Mutating an antibody Fv against a polyhydroxyalkanoic acid system protein

The target, a polyhydroxyalkanoic acid system protein from Xanthomonadaceae (residues unprefixed): MPDIDIQHSHTMEPQQARAAVQDIADKLTERFGVVCRWDRDTLHFDRSGIEGQIEVAPSSLHVTATLGFLFAAMKGPIESELRRVLDKRFS

The starting Fv and first template (heavy chain H:, light chain L:, each numbered sequentially): VH: QVQLVQSGAEVKKPGSSVKVSCKASGYTFDFEFINWVRQAPGQGLEYLGIITLYYGYTNYNEKFKGRVTITADKSTSTAYMELSSLRSEDTAVYYCARDKPPPENGRKLVTVWGQGTMVTVSS VL: DVVMTQSPLSLPVTLGQPASISCRSSQSLVSSNGATFLYWFQQRPGQSPRRLIYQVSRRDSGVPDRFSGSGSGTDFTLKISRVEAEDVGVYYCMQDTQGPLTFGQGTKLEIK

The two are predicted to dock like this:
């Protein structure tokens, strides 16, 4: 089981959803210092100690992340920030 | 332009404590981490612990639990590592380190280490 | 603790030739979610350590592409395709999959 596992619904068209996830990617880069890249409908993001992705489905997003041992204490804060950014952009 | 500046060298007696500071300058972000690592003369690297500079969350190497305390003062962007009950084996250079990825537009991610703080434990 | 074992411990290399450093862990570094937090560091003489590679094969920014990392499970390799004079120093592997974080003992790269 990934350390962070978020399902988030949406009602956007495919192009809109993809653009919204790119906005989220820019925010994750600013906040967490990750590097992002797309592979089909999945945005991959990573940095030292954090590895994750956002899978874009027709009516939902699936965000998962795995944390290295050093980041274990930050699981809660990282998850909260991911949920906040998703809620704000897809509300 | 990101720098970590550590406090100066110290000579300590066995049984005492040492507190090394690590001041960050330049841009910071909320999830910035300061790692602490040491290197005894002629030896390899040994990990001590990590702190989030802004939130103060910590994680320690179990070998040093009970003797190491890592703290931060976010108002001055400074992390501190305190090692107590010093022994001659604690003689080492102590480093702090952080990641700060620059914006992806033509900039490269940068890992930054402090200059090191020599701590000598002798009678 | 996860023990990280490097070989060779001393690596004399001719300028322009390739170099390869091995790192073996005492247990798998693959997390339950498939991530592998294996790193390579370089420490030039008289300098602080510098991270080269994170997550097995991903180069940190500013690291020349002549450095590459590979491996899986318990066996990992750092390669330098063409050694330059500035590559002299000690190289360490490190794992962050399980606590506590542990480093290899180091490999000293020298120009012969």
């Amino acid at each position: 089981m990934p350390d962070i596992d978020i399902q988030h619904s949406h009602t956007m068209e495919p192009q809109q959803a993809r653009a919204a996830v790119q906005d989220i990617a820019d925010k994750l880069t600013e906040r967490f210092g990750v590097v992002c890249r797309w592979d089909r409908d999945t945005l991959h993001f990573d940095r030292s100690g954090i590895e994750g992705q956002i899978e874009v489905a027709p009516s939902s997003l699936h965000v998962t992340a795995t944390l290295g041992f050093l980041f274990a204490a930050m699981k809660g804060p990282i998850e909260s920030e991911l949920r906040r950014v998703l809620d704000k952009r897809f509300s | 332009q990101v720098q970590l500046v550590q406090s100066g060298a110290e000579v300590k007696k066995p049984g005492s404590s040492v507190k090394v500071s690590c001041k960050a300058s330049g841009y910071t972000f909320d999830f910035e981490f300061i790692n602490w690592v040491r290197q005894a003369p002629g030896q390899g690297l040994e990990y001590l612990g990590i702190i989030t500079l802004y939130y103060g969350y910590t994680n320690y190497n179990e070998k040093f639990k009970g003797r190491v305390t890592i703290t931060a003062d976010k108002s001055t962007s400074t992390a501190y590592m305190e090692l107590s009950s010093l022994r001659s084996e604690d003689t080492a250079v102590y480093y702090c380190a952080r990641d700060k990825p620059p914006p992806e537009n033509g900039r490269k991610l940068v890992t930054v280490w402090g200059q090191g703080t020599m701590v000598t434990v002798s009678s | 603790d996860v023990v990280m074992t490097q070989s060779p411990l001393s690596l004399p290399v001719t300028l322009g030739q390739p170099a390869s450093i091995s790192c073996r862990s005492s247990q798998s570094l693959v997390s339950s979610n498939g991530a592998t937090f294996l790193y390579w560091f370089q420490q030039r003489p008289g300098q602080s350590p510098r991270r080269l590679i994170y997550q097995v094969s991903r180069r940190d920014s500013g690291v020349p592409d002549r450095f590459s990392g590979s491996g899986s499970g318990t066996d990992f390799t750092l390669k330098i395709s063409r050694v330059e004079a500035e590559d002299v120093g000690v190289y360490y592997c490190m794992q962050d999959t399980q606590g506590p974080l542990t480093f290899g003992q180091g490999t000293k790269l020298e120009i012969k």

All structures and binding outcomes here are computed predictions, not laboratory measurements.

1. Q: Is predicted binding worse or better with N to G at position H:105 and T to S at position H:111?

A: Better, and this becomes the template. Neither CDR-H3 position holds a steady target contact, before or after. Elsewhere, H:F29 replaces H:P101 against G33, while L:F37 leaves I50 and L:L101 leaves F69. These shifts do not clearly explain the gain.

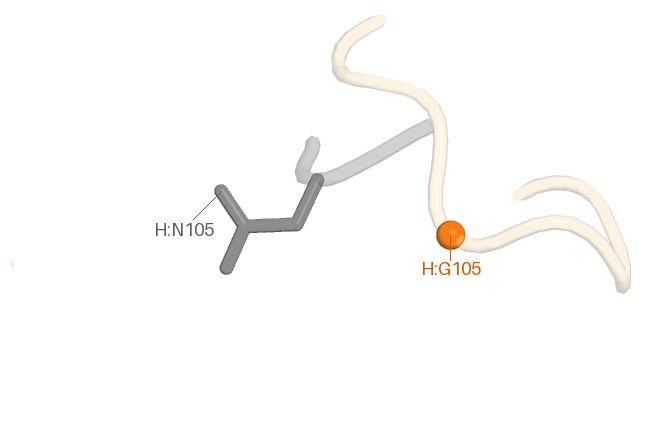
N to G at position H:105, old binder overlaid on the new pose, with the old side chain gray, the new orange, and no target residue (otherwise blue) near enough to draw. Here and below, any dashes link polar atoms that lie close in one sampled model; the description keeps to bonds found in a majority of the models.

2. Q: Consider L to A at position L:101. Does it raise, lower or preserve modelled binding?

A: It raises it, and the mutation is kept. This CDR-L3 residue rests against the target's L70 as either leucine or alanine. The smaller side chain may leave L70 more room while keeping a hydrophobic contact.

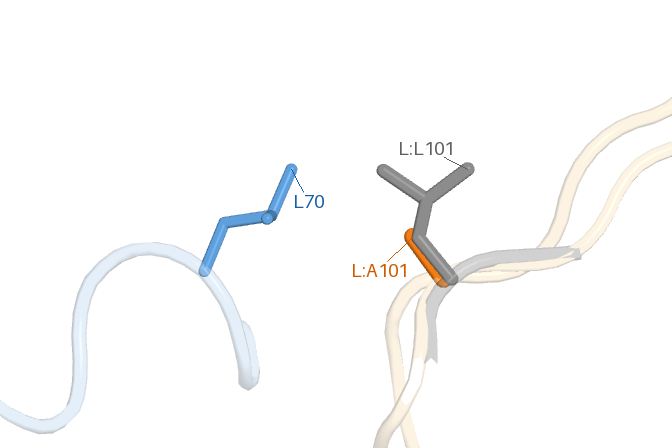
L to A at position L:101, beside target L70.

3. Q: How do T to V at position H:58 and S to V at position L:32 alter the computed interaction?

A: They leave it about the same, so the template stays. Before and after, H:58 only grazes A73 and M74, and L:32 grazes M1. Such peripheral positions probably offer valine little surface to bury.

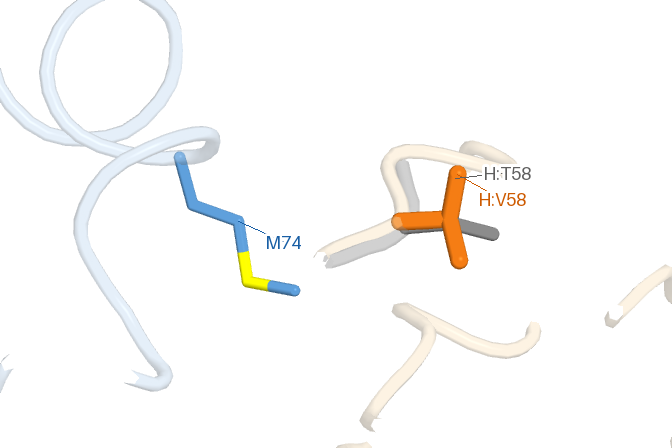
T to V at position H:58, near target M74.

4. Q: Where does a variant with F to A at position H:31 and Y to Q at position L:54 stand against the template?

A: Far behind in predicted binding. In CDR-H1, alanine still touches F32 but loses the contact with E81 and the backbone hydrogen bond to R31. In the light framework, glutamine engages S48 but gives up tyrosine's hydrogen bond to D46 and its packing against R47. Either missing ring could be responsible.

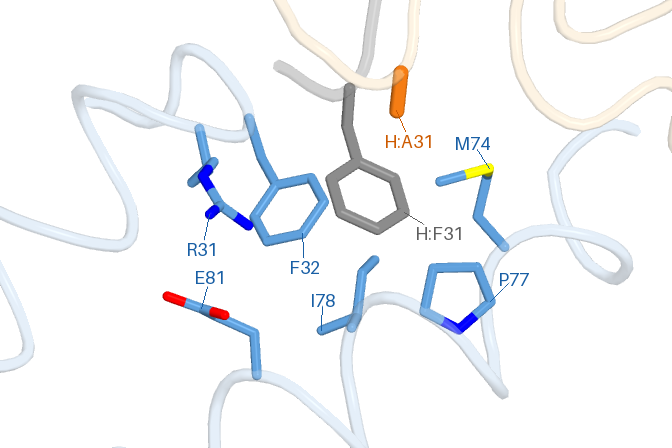
F to A at position H:31, with target R31, F32, P77 and E81.

5. Q: True or false: F to V at position H:31 with P to I at position H:102 is predicted to favor binding.

A: False; the pair is predicted to disfavor it. Valine retains the R31 backbone bond and the F32 contact but no longer reaches E81. H:102 loses only a glancing touch on T29. Reduced bulk at H:31 seems the likelier cause, though the two mutations are not separated.

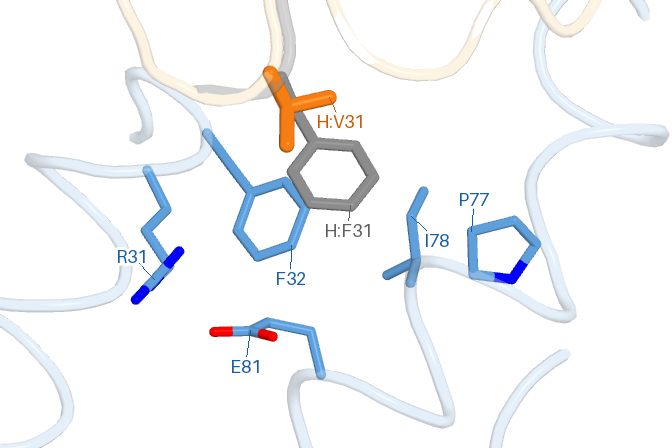
F to V at position H:31, with target R31, F32 and E81.

6. Q: At a best estimate, do N to L at position H:59 and S to D at position L:32 strengthen, weaken or preserve binding?

A: They preserve it, by this prediction, and are not kept. In CDR-H2, H:N59 hydrogen-bonds to the backbone of F69 and L70. Leucine cannot, but lies against both residues, perhaps compensating. L:32 still only skims M1.

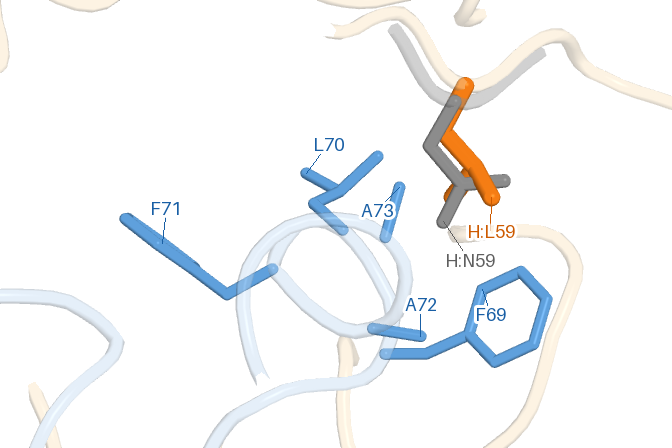
N to L at position H:59, beside target F69, L70 and A73.

7. Q: Is modelled binding worse or better with N to I at position H:59?

A: Neither; it is essentially unchanged. Isoleucine also forfeits the two hydrogen bonds, nestling against F69, L70 and A73. A branched hydrophobic residue apparently serves about as well as the amide here.

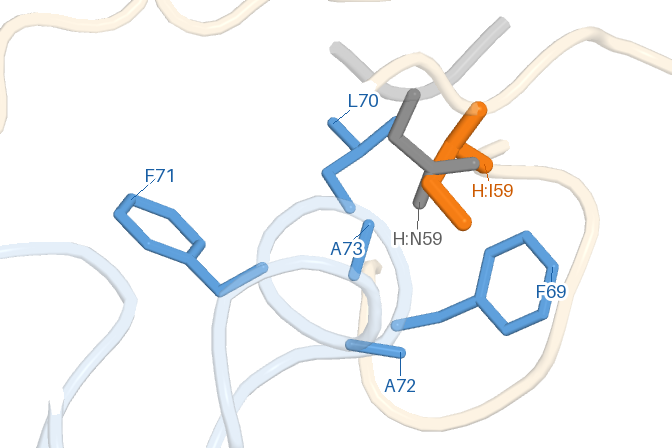
N to I at position H:59, beside target F69, L70 and A73.

8. Q: Consider F to P at position H:33. Does it raise, lower or preserve predicted binding?

A: It preserves it, and the template stands. Proline maintains this CDR-H1 position's contacts with F71 and M74 but loses R47. Neighboring H:E32 forms a salt bridge with R47, which may offset the loss.

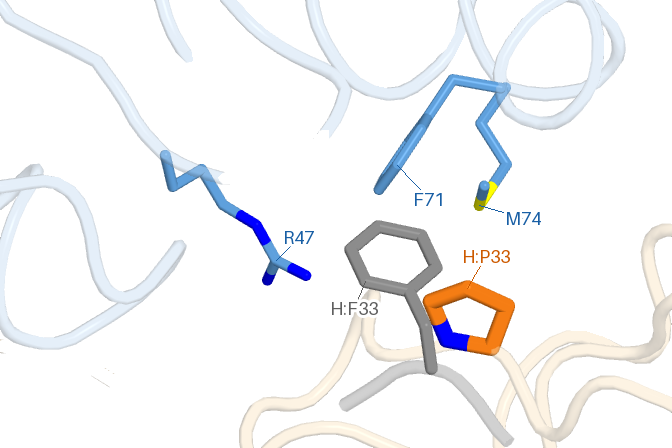
F to P at position H:33, with target R47, F71 and M74.

9. Q: How does F to T at position L:37 alter the computed interaction?

A: It greatly diminishes it. The CDR-L1 phenylalanine spans G49, T66, L67 and G68, whereas threonine hardly reaches G68. Glycines expose flat stretches of backbone that suit a broad ring, so losing that cover probably explains the drop. L:R58 also ends up near the target's similarly charged R37.

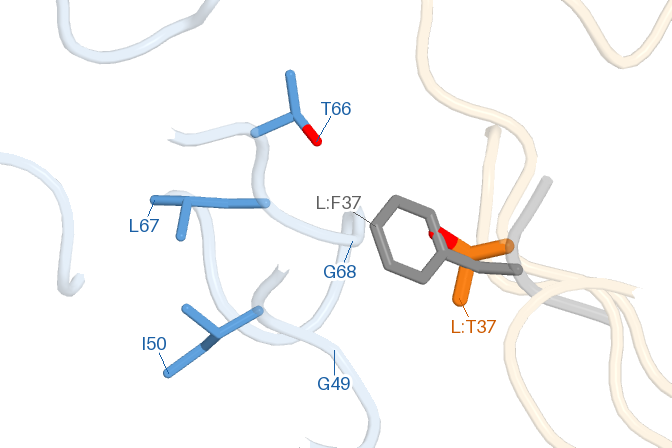
F to T at position L:37, facing target G49, T66, L67 and G68.

10. Q: Where does F to V at position H:33 stand relative to the template?

A: Level with it in predicted binding. Like proline, valine holds F71 and M74 and lets go of R47, suggesting that the hydrophobic contact needs no ring. H:F31 also slips off E81 without evident cost, so that contact alone is unlikely to explain step 5.

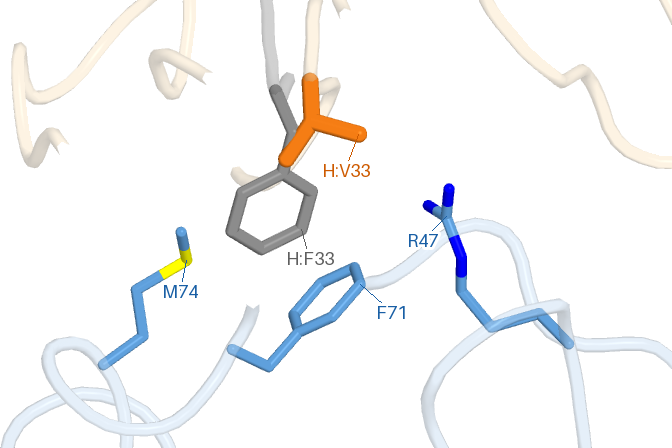
F to V at position H:33, with target R47, F71 and M74.

11. Q: True or false: D to S at position L:96 is expected to favor binding.

A: False; it is expected to weaken it. In CDR-L3, the aspartate sits against G68, F69 and L70, and its side chain hydrogen-bonds to the backbone of the latter two. Serine retains only the main-chain bond to F69 and contact with L70. A carboxylate can accept bonds from consecutive backbone NH groups, which a short hydroxyl probably cannot match.

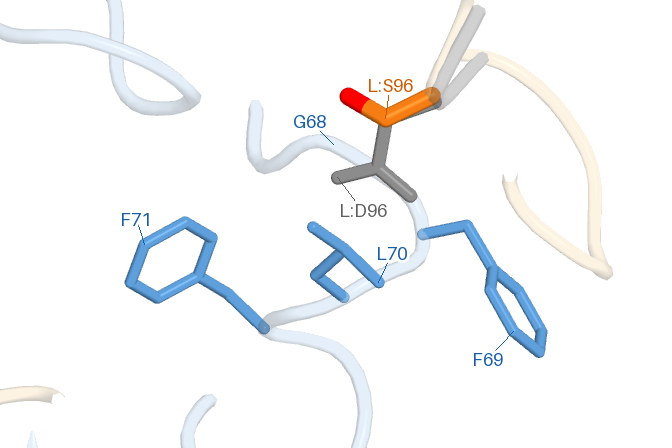
D to S at position L:96, against target G68, F69 and L70.

12. Q: Would G to A at position H:106 with R to G at position H:107 strengthen, weaken or preserve binding?

A: Strengthen it, by this prediction, and both mutations join the template. H:106 has no stable target contact in either form, and H:107 merely brushes V35. Elsewhere in CDR-H3, H:L109 gains G33 and H:D99 loses its hydrogen bond to S48. The loop may settle differently, but the contacts give no clear reason.

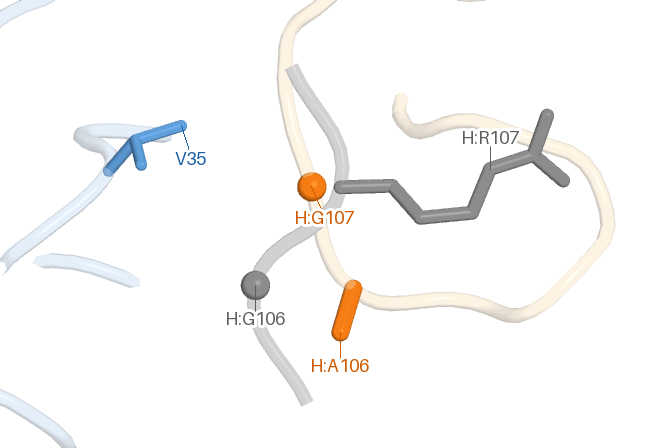
G to A at position H:106 and R to G at position H:107, with target V35.

13. Q: Is predicted binding worse or better with N to G at position H:59?

A: Neither, and asparagine stays. Glycine loses both hydrogen bonds and scarcely meets L70. Since it offers no replacement packing, compensation is unnecessary to explain steps 6 and 7: this side chain probably just contributes little overall.

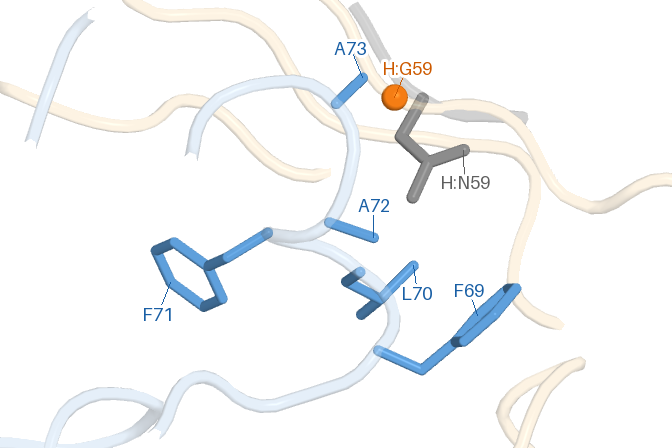
N to G at position H:59, beside target F69, L70 and A73.

14. Q: Consider F to Q at both positions H:31 and L:37. Does this raise, lower or preserve modelled binding?

A: It lowers it sharply. H:Q31 loses F32, P77, E81 and the R31 backbone bond, while neighboring H:F29 loses its packing and H:D30 its salt bridge to R31. L:Q37 hydrogen-bonds to the G49 backbone but abandons T66, L67 and G68. Flexible amides seem poor substitutes for these rings, although step 9 suggests that the L:37 mutation could suffice.

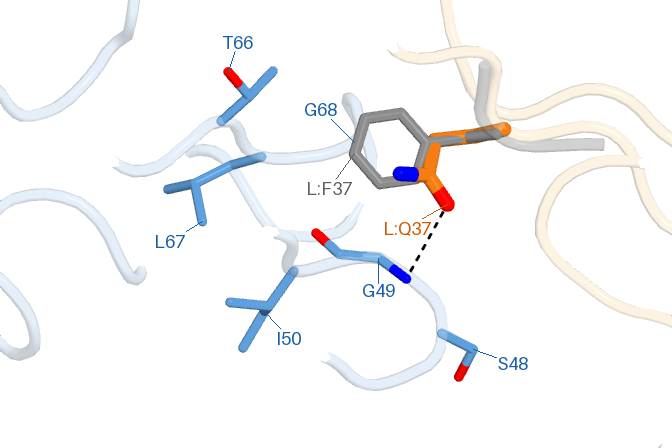
F to Q at position L:37, facing target G49, T66, L67 and G68.

15. Q: How do F to K at position H:29 and T to M at position H:52 alter the predicted interaction?

A: They leave it much as it is, and neither is kept. Lysine trades packing against F32 and G33 for a hydrogen bond to the E30 backbone. Methionine keeps M74 and adds P77, while H:F31 loses P77 and its R31 bond. Gains and losses may cancel, or all be small.

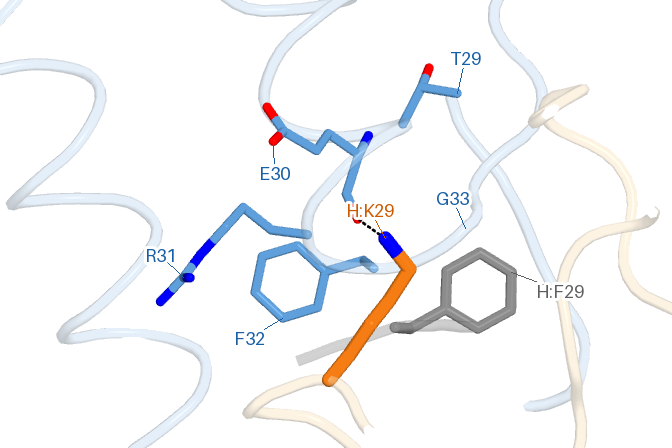
F to K at position H:29, near target E30, F32 and G33.

16. Q: Where do S to T at position L:32 and D to I at position L:96 leave the design relative to the template?

A: Far behind in predicted binding. The variant cannot be placed reliably on the target, so its contacts are unknown. L:32 has been peripheral and tolerant, which points to L:96: isoleucine, like serine, lacks the carboxylate that bonds to F69 and L70, and it adds nonpolar bulk.

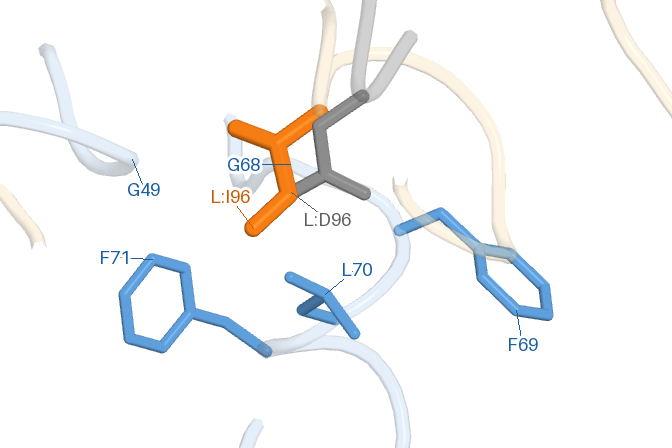
D to I at position L:96, overlaid on the template's pose, with target G68, F69 and L70.

17. Q: True or false: F to V at position H:33 with K to V at position H:100 is predicted to favor binding.

A: False; predicted binding is about the same. H:V33 now touches only F71, while H:F31 picks up M74 and releases E81. H:100 makes no lasting contact either way. Again, the H:33 ring looks dispensable.

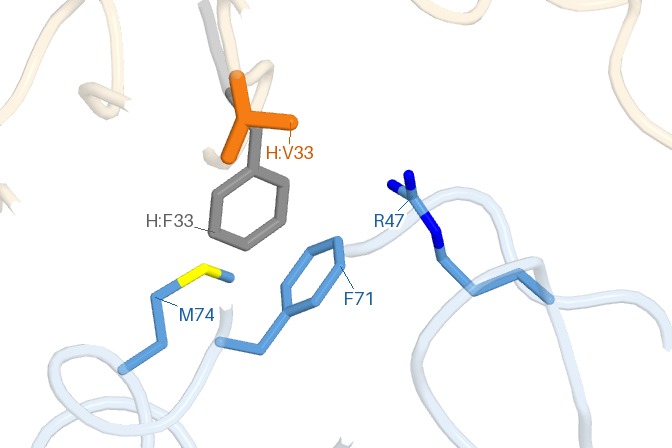
F to V at position H:33, with target R47, F71 and M74.

18. Q: At a best estimate, do Y to R at position L:54 and G to D at position L:99 strengthen, weaken or preserve binding?

A: They weaken it, by this prediction. Arginine turns the hydrogen bond with D46 into a salt bridge but sacrifices packing against R47 and S48. L:D99 gains contact with F69, while the heavy chain loses some packing at F32, G33 and V35. The lost ring, or a positive charge near R47, may outweigh the bridge, though L:D99 could share the blame.

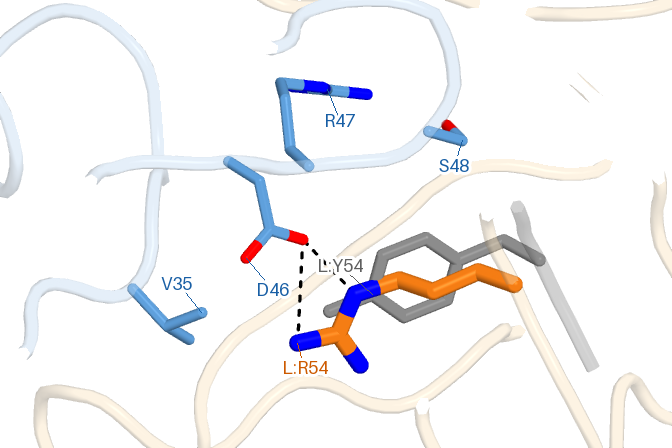
Y to R at position L:54, with target D46, R47 and S48.

The best design is the template from step 12, predicted to bind far better than the start. It carries H:G105, H:A106, H:G107, H:S111 and L:A101.

Its sequence: VH: QVQLVQSGAEVKKPGSSVKVSCKASGYTFDFEFINWVRQAPGQGLEYLGIITLYYGYTNYNEKFKGRVTITADKSTSTAYMELSSLRSEDTAVYYCARDKPPPEGAGKLVSVWGQGTMVTVSS VL: DVVMTQSPLSLPVTLGQPASISCRSSQSLVSSNGATFLYWFQQRPGQSPRRLIYQVSRRDSGVPDRFSGSGSGTDFTLKISRVEAEDVGVYYCMQDTQGPATFGQGTKLEIK

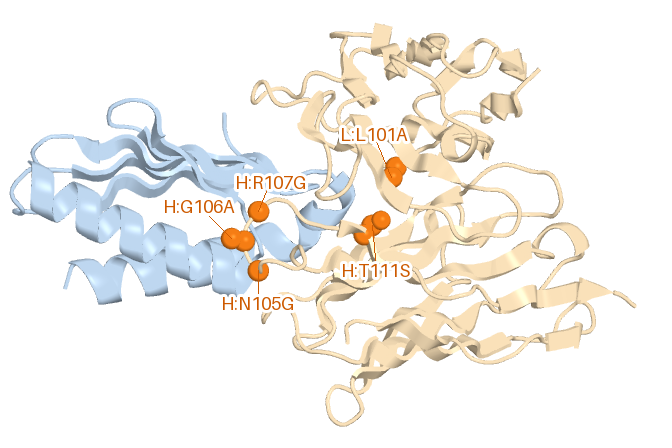
The final complex, target pale blue and binder pale orange, with side chains that differ from the start as orange spheres.

What does this target want? The predictions most clearly favor an aromatic ring at L:37, covering G49 and T66 to G68, and an aspartate at L:96, bonding to the backbone of F69 and L70. Single mutations support both. They also favor phenylalanine at H:31, against F32, and tyrosine at L:54, along D46 to S48, though that evidence comes only from paired mutations.

Beside L70, the predictions prefer alanine to leucine at L:101. They also favor the two CDR-H3 pairs, which leave small residues at positions with little or no target contact. H:33 accepts smaller nonpolar residues, and H:59 and L:32 accept varied ones, without predicted gain. The changes to avoid are swapping the rings at L:37, H:31 and L:54 for small or flexible polar side chains, and removing the carboxylate at L:96.